The target is an HTH arsR-type domain-containing protein: MDIDAIHKALANPVRRQILQWLKEPQQHFIEQEHPLEMGVCCKLIDQKTGLSQSTVSAHLATLQRAGLVNTRRVGQWIFIQRNEEAIQAFLAQLNDGL

The starting binder is a nanobody, numbered sequentially along its chain: QVQLVESGGGLVQAGGSLRLSCAASGRTDDTIAMGWFRRAPGKEREFVATIVLELERTFYTDSVKGRFTISRDHAKNTVSLQMNSLRPEDTAVYYCAAAENDDLDDSEESYDYWGQGTRVTVSA

All structures and effects here are computed rather than measured, with each outcome drawn from comparing predicted interfaces.

## Variant 1: V52I and E54I

Together, V52I and E54I in the binder's CDR2 are predicted to be harmless. Position 52 still touches target S57, while position 54 trades a salt bridge with target R65 and contact with A61 for packing against Q64 and R65. The exchange seems even, and the starting design remains the baseline.

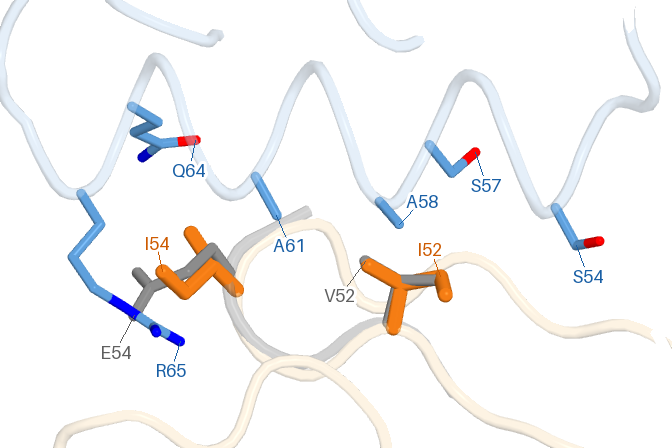
V52I and E54I near target S57, A61, Q64 and R65, with old side chains gray, new ones orange and target residues blue. In every panel, a dashed line is a polar contact in that particular model; the text goes by what most predictions agree on, which may be fewer bonds.

## Variant 2: N101P

N101P, in CDR3, makes little difference to the calculation and is set aside. The asparagine only grazes target A58 and the proline has no lasting contact, so there seems little to lose here.

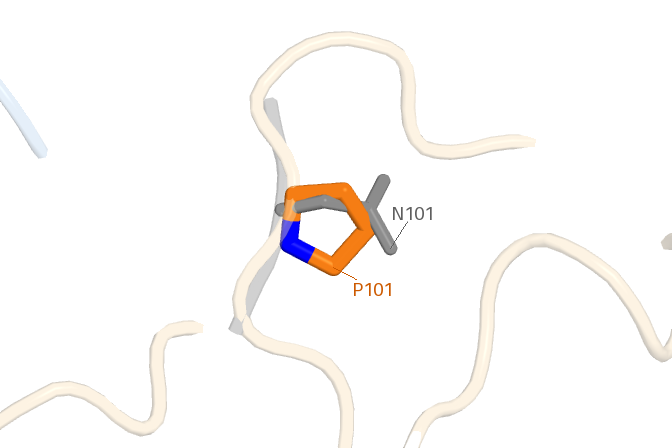
N101P, with no target residue close enough to draw.

## Variant 3: L55G

The calculation strongly disfavors L55G in CDR2. The leucine rests against target S57, L60 and A61, and its backbone hydrogen-bonds to R73. With glycine, the binder cannot be placed reliably, perhaps because it loses a hydrophobic anchor and its loop loosens.

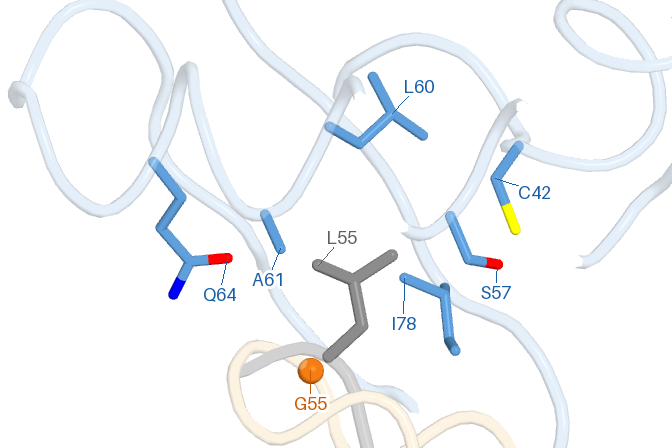
L55G beside target S57, L60, A61 and I78.

## Variant 4: T31I and N101P

Pairing T31I in CDR1 with N101P is predicted to be neutral, and neither is kept. Position 31 hydrogen-bonds to target R65 through its backbone, which isoleucine preserves. Binder P101 only brushes target T62.

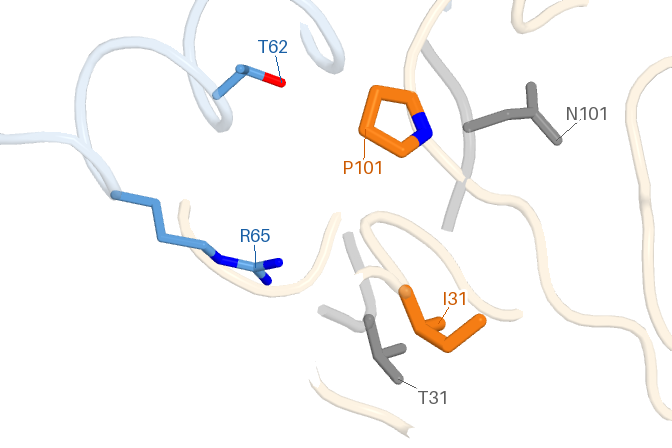
T31I and N101P with target T62 and R65.

## Variant 5: D29E and V52P

D29E with V52P is predicted to be very harmful. In the baseline, the backbone of D29 bonds to target R65 and V52 touches target S57; the variant yields no dependable complex. Proline may distort the start of CDR2, but the two effects cannot be separated.

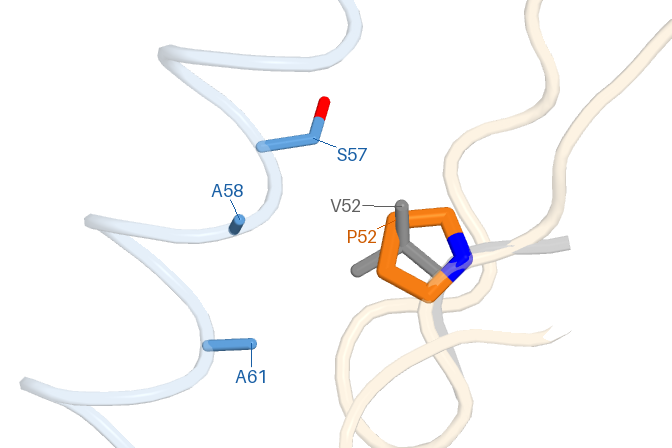
V52P near target S57, A58 and A61.

## Variant 6: N101P and L104F

The CDR3 pair N101P and L104F is favored by the calculation. Like the leucine, F104 lies against target S54 and A58 and makes a backbone hydrogen bond to T55, though the one to S54 goes. Binder D106 now hydrogen-bonds to target S54, and binder I32 reaches target A61.

A broad ring may cover these small helix residues better, although this variant alone cannot assign the credit. Both edits enter the baseline.

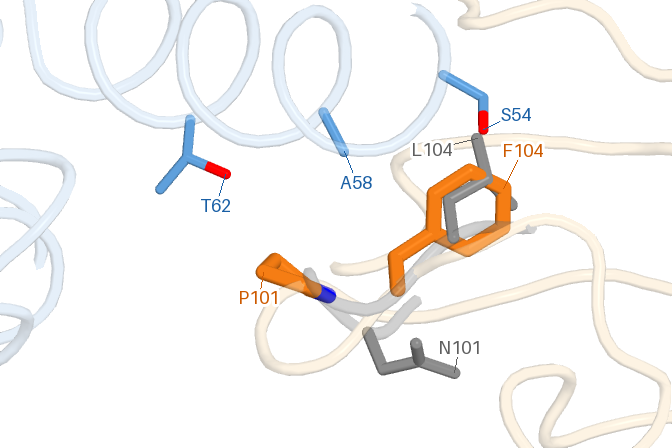
N101P and L104F with target S54, A58 and T62.

## Variant 7: E54I

On its own, E54I is predicted to be harmless. The salt bridge to target R65 gives way to packing against A61, Q64 and R65, and binder E56 loses its backbone bond to target R73. Gains and losses apparently cancel, so the baseline keeps glutamate.

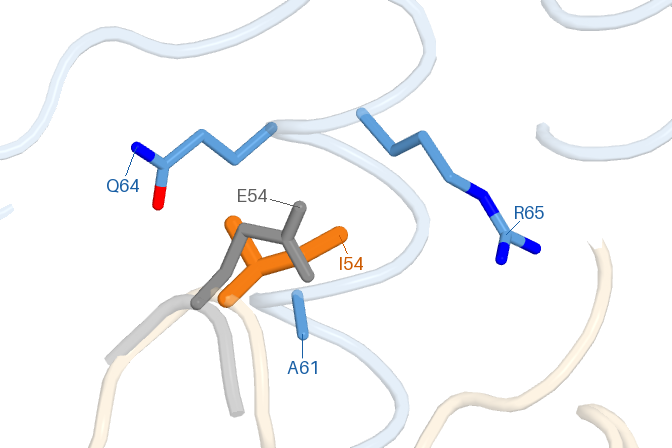
E54I beside target A61, Q64 and R65.

## Variant 8: S110G

S110G, in CDR3, is predicted to be helpful and joins the baseline. Neither residue holds a contact with the target, so the effect is presumably indirect. Glycine may let the loop settle differently: binder P101 now meets target T62, and binder D102 gains a hydrogen bond to target N12. Binder E56 gives up its backbone bond to target R73.

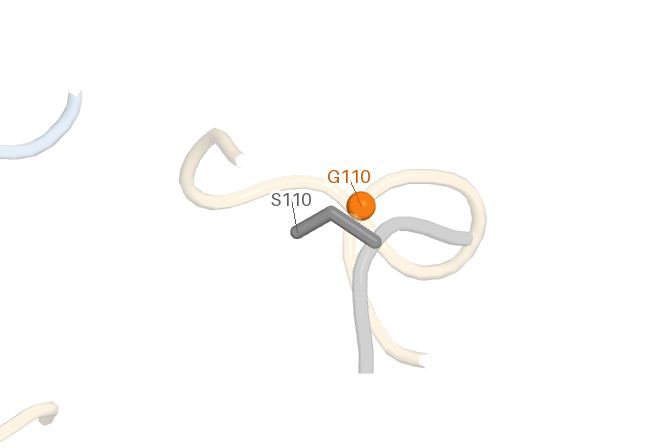
S110G, with no target residue near enough to show.

## Variant 9: F59H

F59H, in CDR2, is disfavored by the calculation. Phenylalanine spans target Q53, S54 and S57, whereas histidine reaches only Q53. The smaller, more polar ring probably covers this stretch of helix less well, and new contacts from binder R57 to target C42 and Q53 do not compensate.

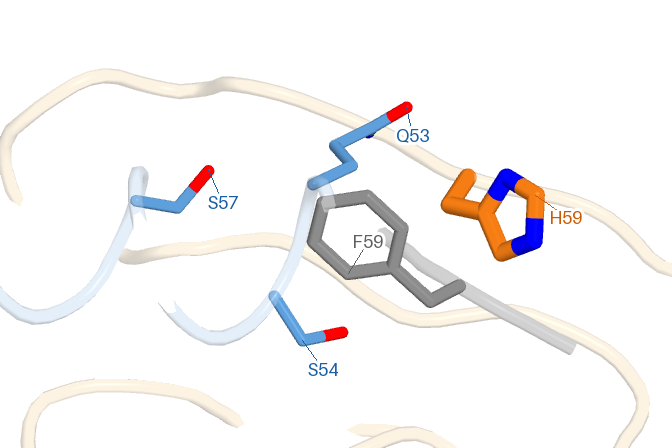
F59H against target Q53, S54 and S57.

## Variant 10: E54I

Applied to the baseline that now carries G110, E54I is predicted to be helpful and is kept. Glutamate touches target A61 and pairs with R65; isoleucine keeps A61 and leaves R65 for Q64.

A nonpolar side chain plausibly suits alanine's methyl group and the carbon stem of glutamine. Yet the same edit is neutral in variant 7, so its value seems to depend on the surrounding design, in a way the contacts do not explain.

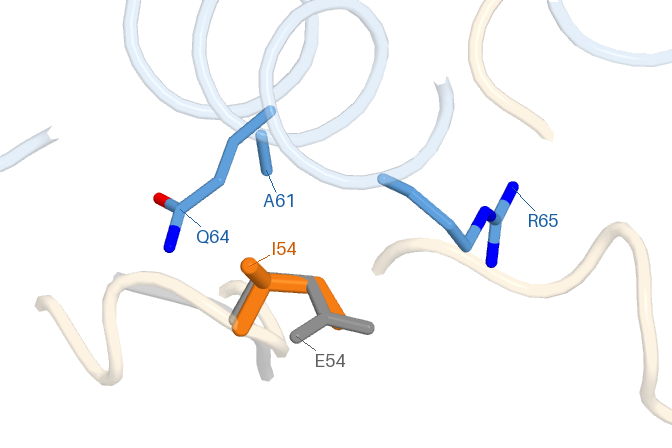
E54I with target A61, Q64 and R65.

## Variant 11: I32F and F104Y

Combining I32F and F104Y is heavily disfavored by the calculation. In the baseline, I32 of CDR1 sits against target A58 and A61, and F104 covers target S54, T55 and A58. With both enlarged, no convincing arrangement emerges. Crowding is plausible, though either edit could be responsible.

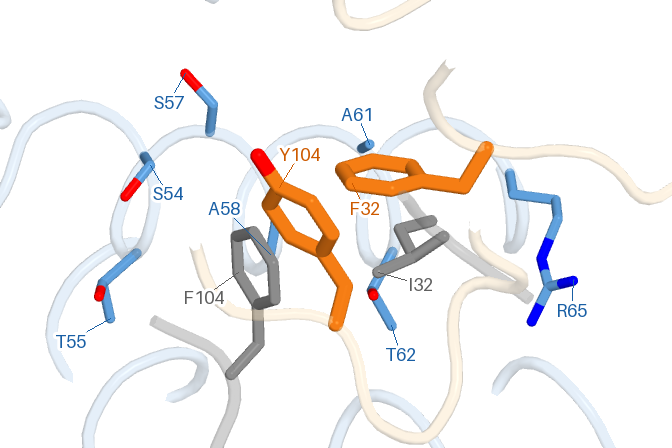
I32F and F104Y along target S54, T55, A58 and A61.

## Variant 12: L55I

The calculation is indifferent to L55I, so leucine stays. Isoleucine retains contact with target L60 and A61 and the backbone bond to R73, while exchanging S57 and T71 for I78. Set beside the glycine result, this suggests that hydrophobic bulk matters more here than exact branching.

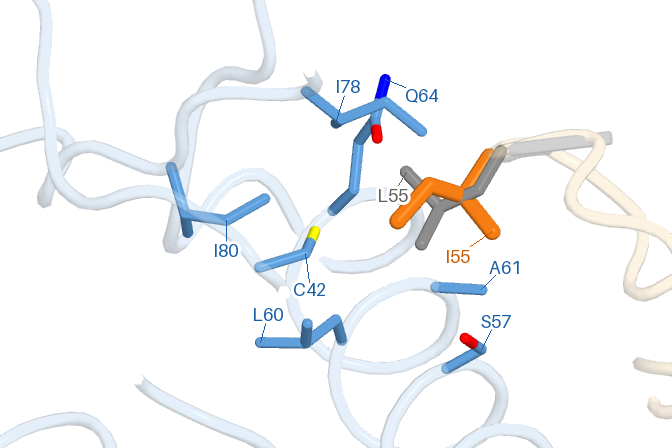
L55I among target S57, L60, A61 and I78.

## Variant 13: I32H

I32H is predicted to do serious harm. Isoleucine offers a nonpolar surface to target A58 and A61, and with histidine the binder's position becomes uncertain. A flat, polar ring probably fits poorly against these alanines.

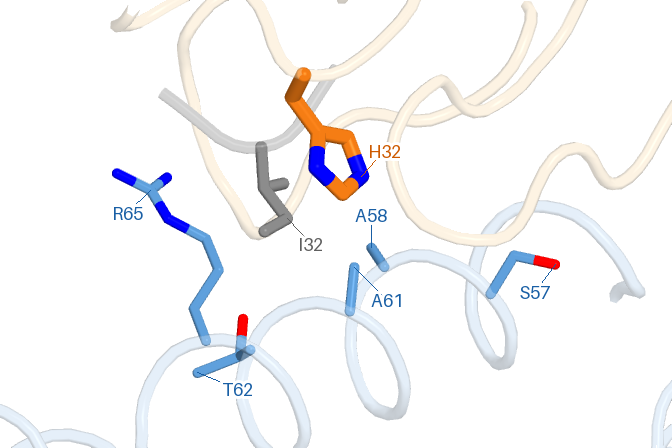
I32H near target A58, A61 and T62.

## Variant 14: D102L

D102L, in CDR3, is strongly disfavored by the calculation. Aspartate forms a salt bridge with target R15 and a hydrogen bond with N12. Leucine's side chain can make neither and merely skims N12, so this patch appears to need a polar, preferably acidic, partner.

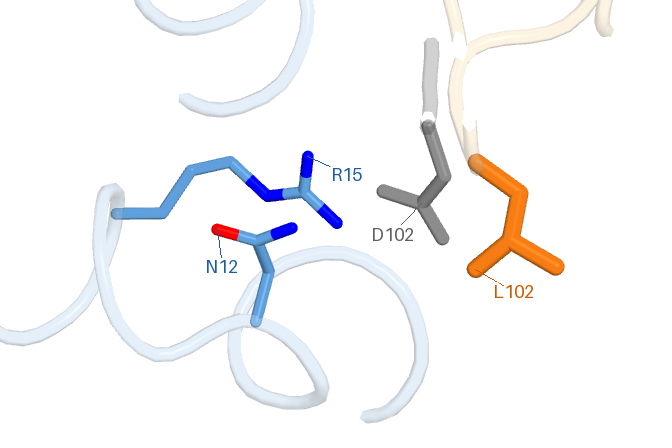
D102L facing target N12 and R15.

## Variant 15: V52I and F104V

The prediction for V52I with F104V is a large setback. I52 adds target A58 to its contact with S57, but V104 holds only A58, losing target S54 and T55 along with the backbone bond. Because V52I is tolerated in variant 1, the short valine at 104 is the likelier cause, though it is not tested alone.

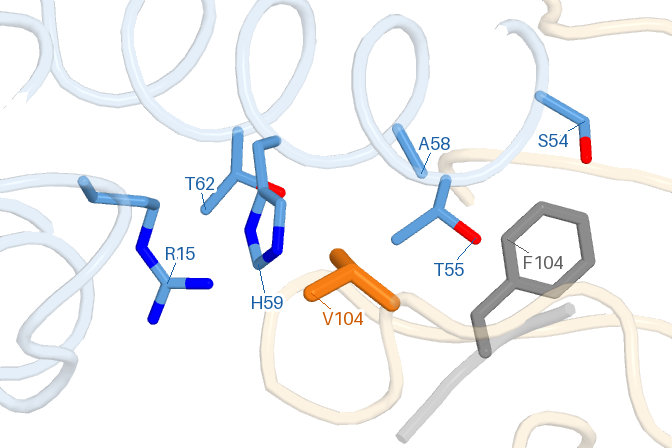
F104V near target S54, T55 and A58.

## Variant 16: R57N and F104Y

R57N and F104Y together are predicted to be harmful. Binder N57 keeps the hydrogen bond to target S57 and contact with I78, but lacks arginine's salt bridge to D46. Y104 preserves the phenylalanine's contacts, while binder D106 loses its bond to target S54.

Either loss could matter. That tyrosine fits here hints that I32F contributes to the disruption in variant 11.

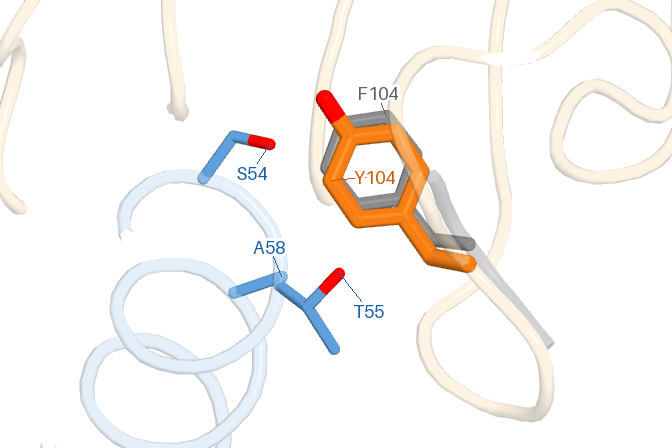
F104Y beside target S54, T55 and A58.

## Variant 17: F104K

The calculation sharply disfavors F104K. Without the ring over target S54, T55 and A58, the modelled complex is no longer reliable. Lysine is flexible and charged, and these neutral residues probably offer little to offset burying it.

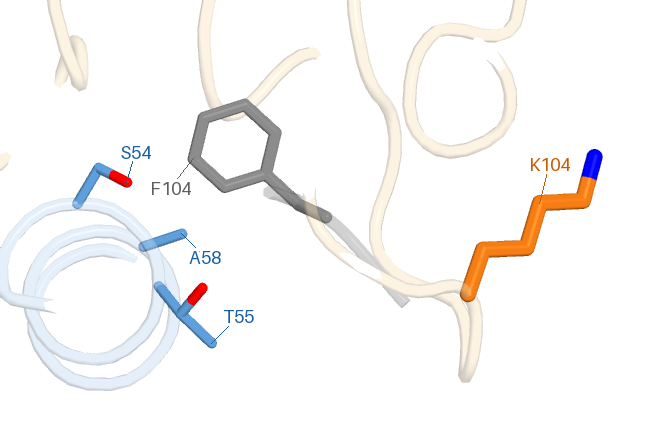
F104K laid onto the earlier design's pose, with target S54, T55 and A58.

## Variant 18: F104L

Restoring leucine with F104L is predicted to be harmful. It still touches target S54 and A58 and keeps the backbone bond to T55, but no longer packs against that threonine. With P101 unchanged, this isolates the benefit of phenylalanine, which likely comes from its wider reach.

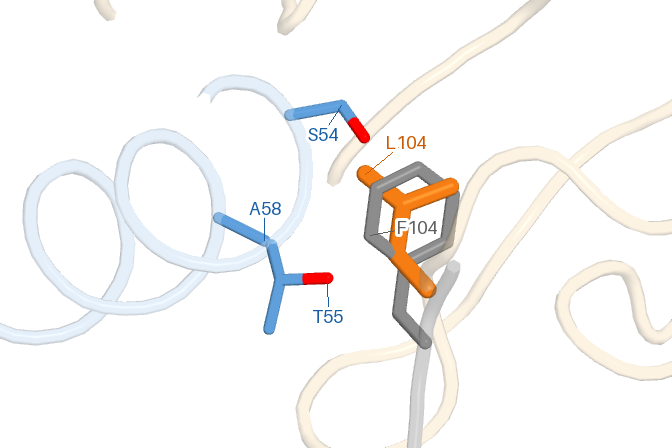
F104L against target S54, T55 and A58.

## The final design

The best design carries E54I, N101P, L104F and S110G. The calculation favors it greatly over the start, with moderate confidence in the predicted interface.

Its sequence is: QVQLVESGGGLVQAGGSLRLSCAASGRTDDTIAMGWFRRAPGKEREFVATIVLILERTFYTDSVKGRFTISRDHAKNTVSLQMNSLRPEDTAVYYCAAAEPDDFDDSEEGYDYWGQGTRVTVSA

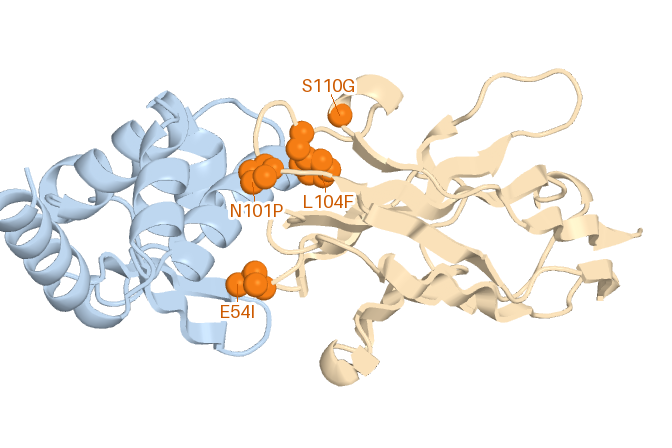
The final complex, with the target pale blue, the binder pale orange and side chains that differ from the start as orange spheres.

## What this target wants

The predictions favor nonpolar cover along the target helix from Q53 to R65. Phenylalanines at binder positions 59 and 104 suit the end around target S54. Aliphatic side chains suit the area around target A61: isoleucine at 32, leucine or isoleucine at 55 and, in the final context, isoleucine at 54.

Around that core, they favor matched charges, with binder D102 facing target R15 and N12 and, less certainly, binder R57 facing target D46. The CDR1 backbone holds target R65, and glycine at binder position 110 seems to help indirectly.

The predictions argue against glycine at 55, histidine at 32 or 59, a nonpolar residue at 102, and smaller or charged side chains at 104. Proline at 52 and phenylalanine at 32 are also suspect, though each appears only alongside another edit.